A serine, flanked by an aspartate and an isoleucine, marks the site we are examining on a bacterial acyl carrier protein. In this family, that serine normally bears the phosphopantetheine arm that holds acyl chains.

The target: MTTPALSKAEVYEQLKQVLVDEFGLPADQLGPEAHLVKDLDLDSIDWIDMAVALEVKTGQELKQQELASIRTIQDVVDVIHRKLQPGQP

The starting design, a helical minibinder of 65 residues: SRRERYRQLTDYSQAFLFEGAFQIAQDARREARAAGLSGEEGAIETQRIYRRNVDAFVDYLLALQ

Co-folded model of the target and the binder:
Amino acid sequence: MTTPALSKAEVYEQLKQVLVDEFGLPADQLGPEAHLVKDLDLDSIDWIDMAVALEVKTGQELKQQELASIRTIQDVVDVIHRKLQPGQP
Amino acid sequence: SRRERYRQLTDYSQAFLFEGAFQIAQDARREARAAGLSGEEGAIETQRIYRRNVDAFVDYLLALQ
């Protein structure tokens, strides 16, 4: 349920909320440079759980190719925000 | 919890689940569309179906071990 396009800061907050709510991660570990696998220890299920939960919050389906290129929290934010931009209202 | 159950899987089963999980998500999206849902409602239903089916798949894989 998105009215206006989300800013990068709003996408980041939504991503942090997903990671706290779904994975129990402490919010202070969720800086933009944190590696999803290396720093946050997300496994294969966590990856896809995260993507599906973000689809609810952002309206953007992360494709398998996009997920393969993502390493950090900032990468997720950048991909989602980019997908929100090209289709100006 | 879901993470605890997932972590009980062998490395082989986790690799198998990873390959199947994208298909489970795709199937969940198709099921939501078949129910007439799209947009935000479709995404909410997709998440619900996805989680149900992944949980069932994890239980199935645990039973095979």

Every structure and binding effect here comes from computation rather than measurement. Each binder mutant is compared with the working design, the best so far, and its changes carry forward only if it does better.

Ala56, on binder helix 3, makes no lasting contact with the target. Is the A56E mutant a stronger or weaker binder than the starting design?

Prediction: Neither, about on par. The glutamate finds no steady partner either.

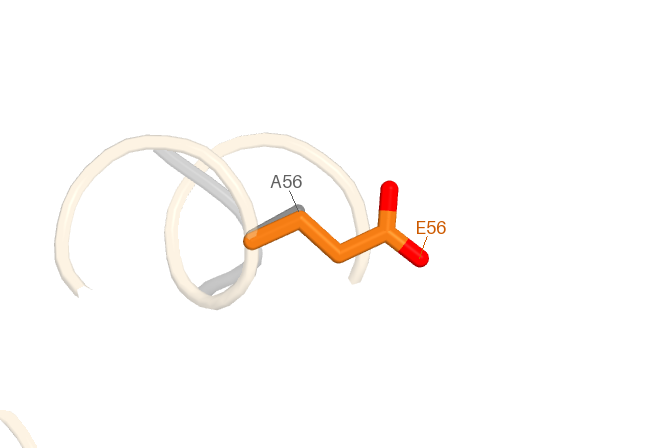
A56E, with the old side chain gray and the new orange; target residues, blue in other close-ups, are too distant to appear. Throughout, dashed lines are the polar contacts of just the one model drawn; a bond that most other predictions lack is treated as absent in the text.

Glu40, on the same helix, also lacks a steady partner. What's the likely effect of E40N?

Prediction: Likely no real difference. The asparagine hydrogen-bonds to the backbone of target Val56, perhaps merely replacing a bond to water.

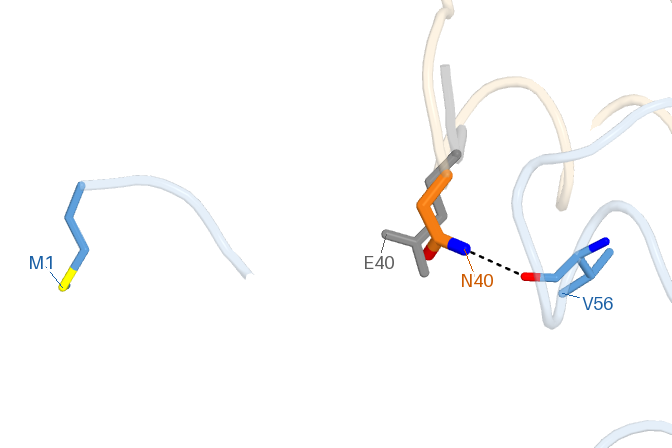
E40N beside target Met1 and Val56.

Binder Arg3, on helix 1, touches target Phe23 and salt-bridges to Asp46. Binder Tyr50, on helix 3, rests against target Ile48, Asp49 and Val52, hydrogen-bonding to the aspartate. Is binding lost with R3Q and Y50W?

Prediction: No, it's preserved. Gln3 hydrogen-bonds to target Asp46, while Trp50 keeps the tyrosine's contacts and adds target Ile45. Both changes may be harmless, or they may offset each other.

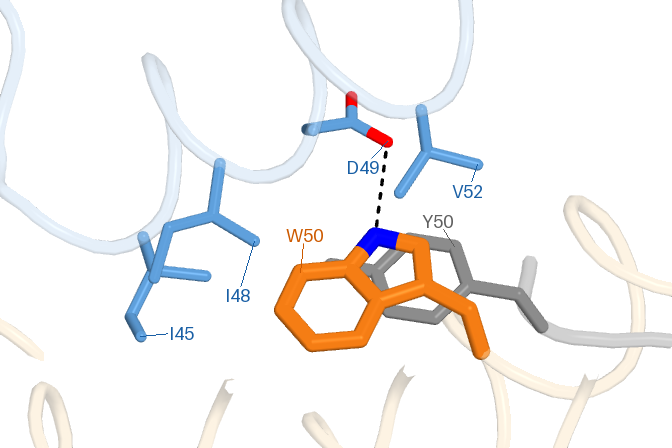
Y50W among target Ile45, Ile48, Asp49 and Val52.

Phe22, on binder helix 2, lies against target Ile48, Gln64 and Leu67. Would F22W disrupt binding?

Prediction: No, it enhances binding. The tryptophan meets target Ile48, Lys63 and Gln64, and its larger ring probably buries more of this patch. F22W joins the working design.

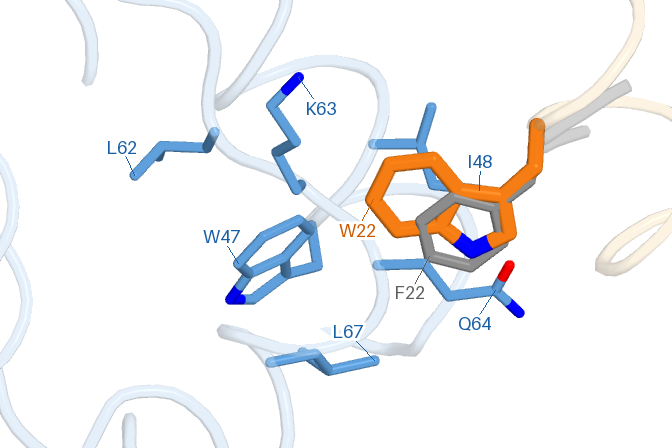
F22W near target Ile48, Lys63, Gln64 and Leu67.

Suppose we undo that change and also replace Ala43, which touches target Glu55 and Val56 from binder helix 3. W22F with A43L would impair recognition. True?

Prediction: True, recognition would be impaired. Phe22 resumes its former contacts, and Leu43 touches only target Val56. Losing the tryptophan could explain the decline, so the leucine's share is unknown.

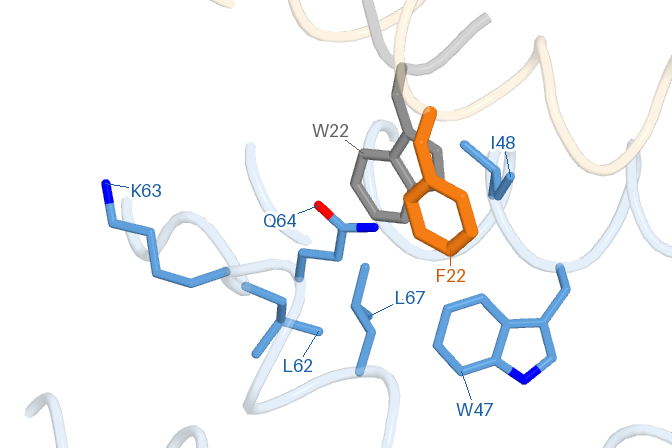
W22F near target Ile48, Lys63, Gln64 and Leu67.

Val54, on binder helix 3, just grazes target Ile45. Is the V54I mutant stronger or weaker than the working design?

Prediction: Weaker. Isoleucine makes the same glancing contact, so the contacts leave this loss unexplained.

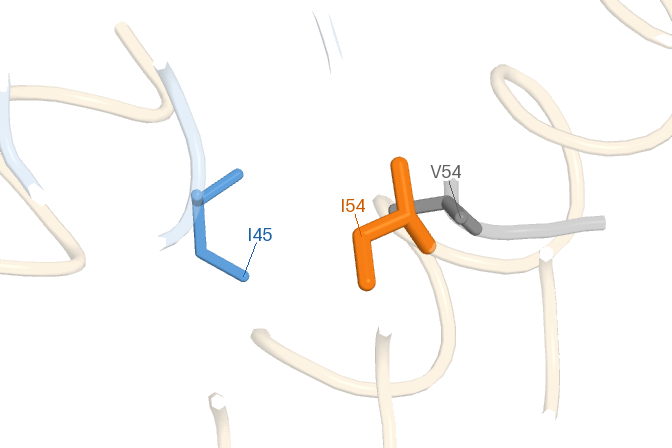
V54I beside target Ile45.

Ala25, on binder helix 2, scarcely reaches target Val52. What's the likely effect of A25E?

Prediction: Likely no real shift. The glutamate sits near the like charges of target Glu55 and Glu61, but may be flexible enough to limit the repulsion.

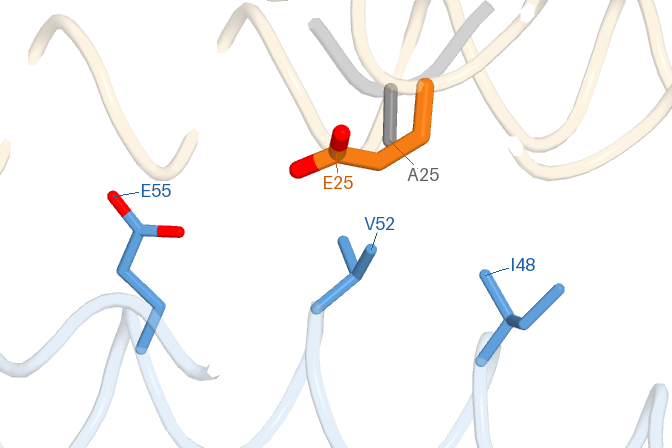
A25E near target Ile48, Val52 and Glu55.

On binder helix 2, Leu17 contacts target Ile45, while Arg29 leans on and salt-bridges to target Glu55 and Glu61. Is binding lost with L17E and R29K?

Prediction: No, it holds. Glu17 only brushes target Ser44, but Lys29 keeps both salt bridges. Binder Tyr12 and Phe16 now contact target Ile45, possibly standing in for the leucine.

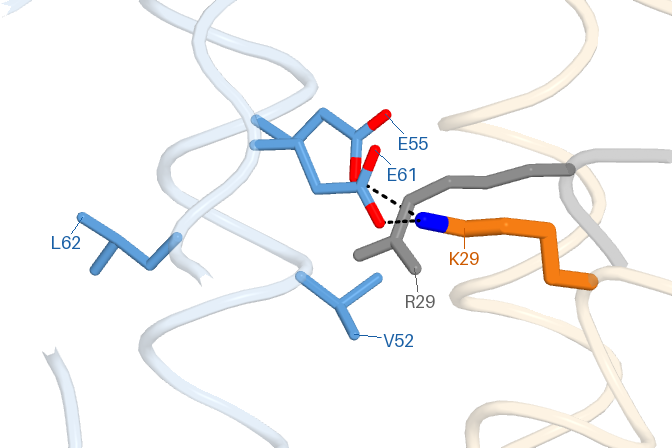
R29K facing target Glu55 and Glu61.

The working design still has Arg29 paired with those two target glutamates. Would R29M disrupt binding?

Prediction: Yes, severely. No reliable placement of the binder emerges, so new contacts cannot be described. Since lysine is tolerated and neutral methionine is not, the positive charge probably matters.

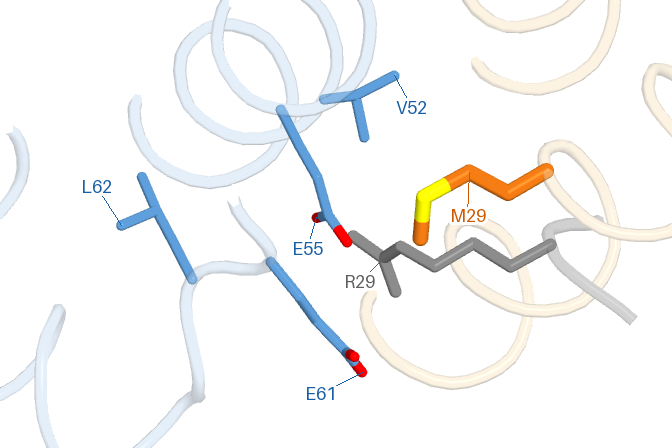
R29M with target Val52, Glu55, Glu61 and Leu62.

Binder Arg3 now bonds to target Asp46 and the backbone of Asp41, while Tyr50 covers target Ile48, Asp49 and Val52. R3K with Y50R would impair recognition. True?

Prediction: True, recognition would suffer. Lys3 keeps both polar links. Arg50 salt-bridges to target Asp49 but leaves Ile48 and Val52. Lost aromatic packing is a plausible cause, though the lysine may contribute.

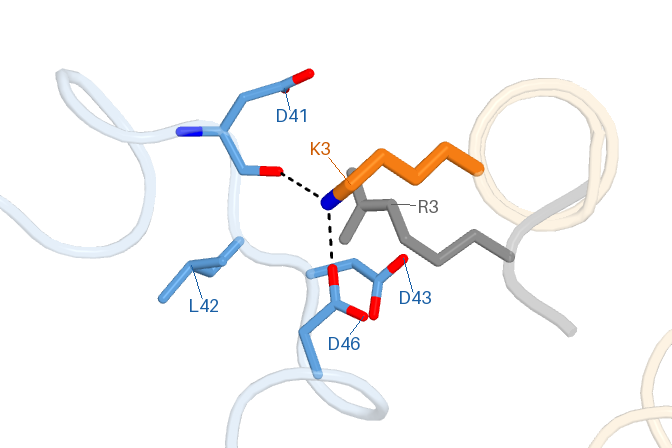
R3K near target Asp41, Asp43 and Asp46.

Take the same arginine together with binder Ala43, which sits against target Glu55 and Val56. Is a mutant with R3K and A43V stronger or weaker?

Prediction: Weaker. Lys3 adds a salt bridge to target Asp43, Val43 touches only target Val56, and binder Tyr50 loses its hydrogen bond to target Asp49. Either change could be responsible.

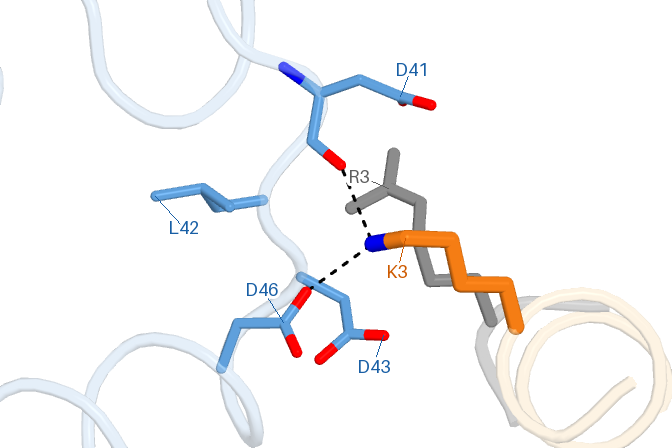
R3K near target Asp41, Asp43 and Asp46, with the old binder laid onto the new pose.

Arg7, on binder helix 1, salt-bridges to target Asp41, and Leu17 rests on target Ile45. What's the likely effect of R7K with L17I?

Prediction: Likely a large gain in binding. Lys7 pairs with target Asp41, Asp43 and Asp46 and bonds to the Asp41 backbone, while Ile17 covers target Ser44 as well as Ile45. A closer fit around the serine and its acidic neighbours may explain the gain, though neither change can claim it alone. Both enter the working design.

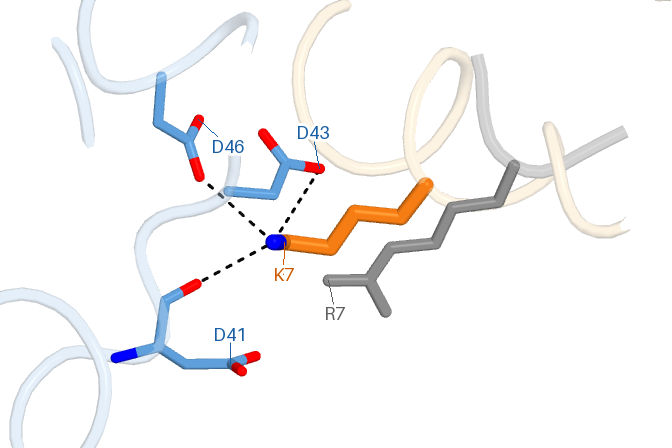
R7K among target Asp41, Asp43 and Asp46.

Tyr6, on binder helix 1, lies against target Asp43, Ile45 and Asp46, hydrogen-bonding to Asp46 and Asp49. Is binding lost with Y6H?

Prediction: No, it's gained. The histidine hydrogen-bonds to target Asp43 and Asp46 and still touches Ile45, which binder Val58 now reaches too. A compact ring with two nitrogens may suit these clustered carboxylates better. The working design takes Y6H.

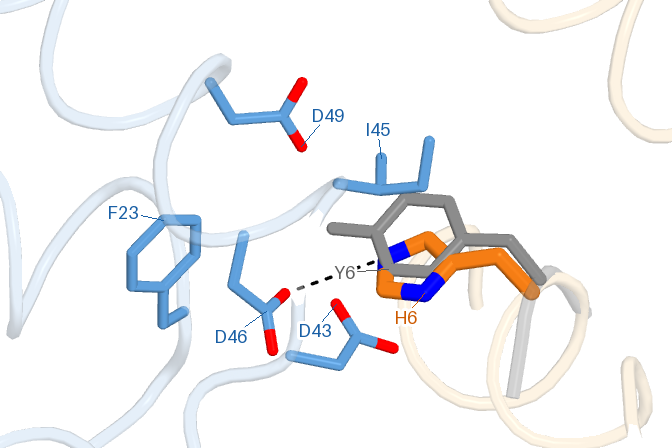
Y6H near target Asp43, Ile45, Asp46 and Asp49.

Phe18, on binder helix 2, contacts target Ser44, Ile48, Gln64 and Leu67. Would F18M disrupt binding?

Prediction: No, binding looks undisturbed. Methionine settles against target Ser44, Trp47 and Ile48, suggesting that nonpolar bulk suffices without a ring.

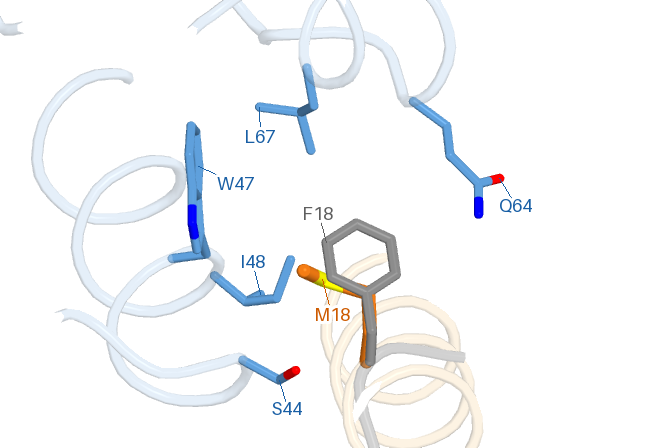
F18M among target Ser44, Trp47, Ile48, Gln64 and Leu67.

Gln14, on binder helix 2, hydrogen-bonds to target Ser44 through both backbone and side chain. Q14E would impair recognition. True?

Prediction: Not true; recognition stays steady. Glutamate has nearly the same shape and keeps those bonds, which is probably enough.

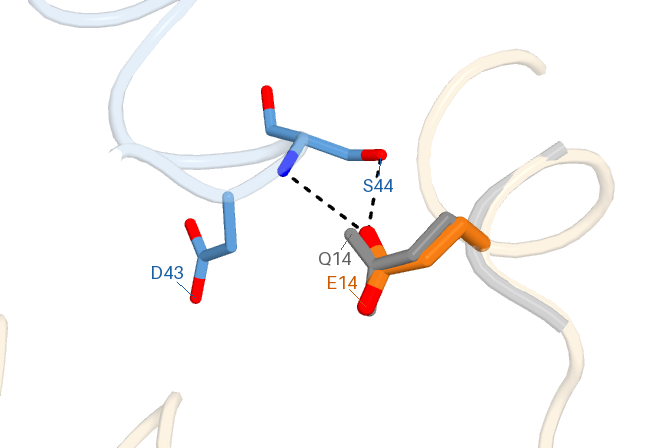
Q14E beside target Asp43 and Ser44.

Binder Lys7 bridges target Asp41, Asp43 and Asp46. Is the K7H mutant stronger or weaker?

Prediction: Neither, about level with the working design. Histidine rests against target Asp41 and Asp43 and hydrogen-bonds to Asp46, so close polar contact can apparently replace the salt bridges.

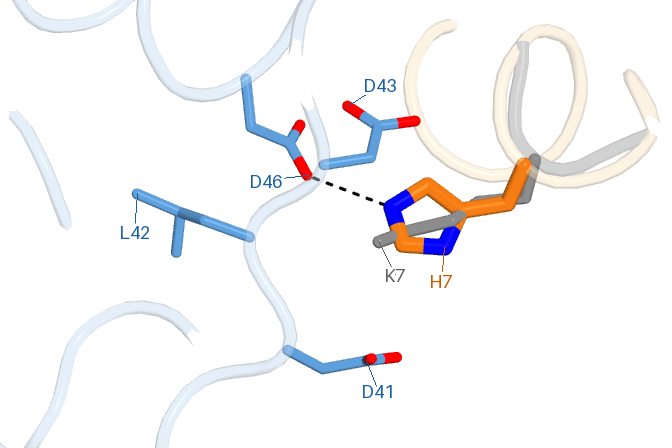
K7H near target Asp41, Asp43 and Asp46.

Binder Tyr50 still spans target Ile48, Asp49 and Val52, hydrogen-bonding to the aspartate. What's the likely effect of Y50L?

Prediction: Likely a loss in binding. Leucine keeps target Ile48 and Val52 but gives up Asp49. This position seems to need both packing and a polar bond: tyrosine and tryptophan supply both, whereas leucine and arginine each do only part of the job.

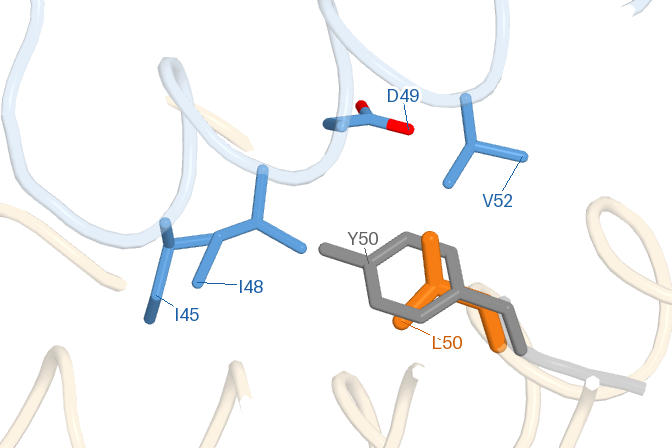
Y50L among target Ile45, Ile48, Asp49 and Val52.

Binder Arg3 engages target Phe23, Asp41 and Asp46, while Gln14 holds target Ser44. Is binding lost with R3L and Q14L?

Prediction: Yes, it declines sharply. Leu3 only skims target Asp46 and Asp49, and Leu14 hardly meets target Ser44. The missing polar bonds are the likely cause, although the loss cannot be divided between the two changes.

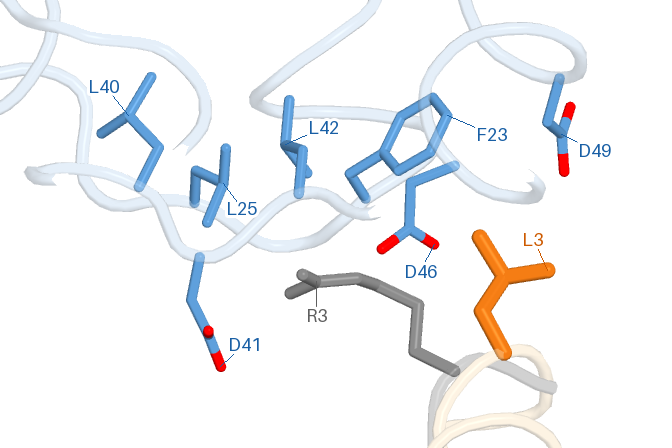
R3L near target Phe23, Asp41, Asp46 and Asp49.

The best design overall carries Y6H, R7K, L17I and F22W. It is predicted to bind far better than the start, with a confidently modelled interface.

Its sequence: SRRERHKQLTDYSQAFIFEGAWQIAQDARREARAAGLSGEEGAIETQRIYRRNVDAFVDYLLALQ

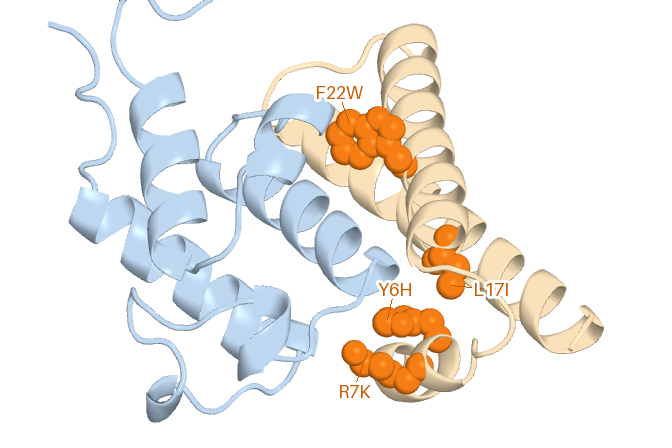
The final complex, with the target pale blue, the binder pale orange and side chains that differ from the start as orange spheres.

So what does this target want? Against its Asp41, Asp43 and Asp46, the predictions favor hydrogen-bond donors and positive charge: arginine at binder position 3, histidine at 6, and lysine or histidine at 7. Target Ser44 is served by glutamine or glutamate at binder position 14, and target Glu55 and Glu61 by a positive side chain at 29.

Around target Ile45, Ile48 and Val52, the predictions favor nonpolar cover: isoleucine at binder position 17 (tested only alongside Lys7), phenylalanine or methionine at 18, tryptophan at 22, and a hydrogen-bonding aromatic at 50. They argue against removing the charge at 29, losing the ring at 50, enlarging Val54, or making both 3 and 14 nonpolar. Lysine at 3 and extra bulk at 43 also look unfavorable, though that evidence comes only from paired changes.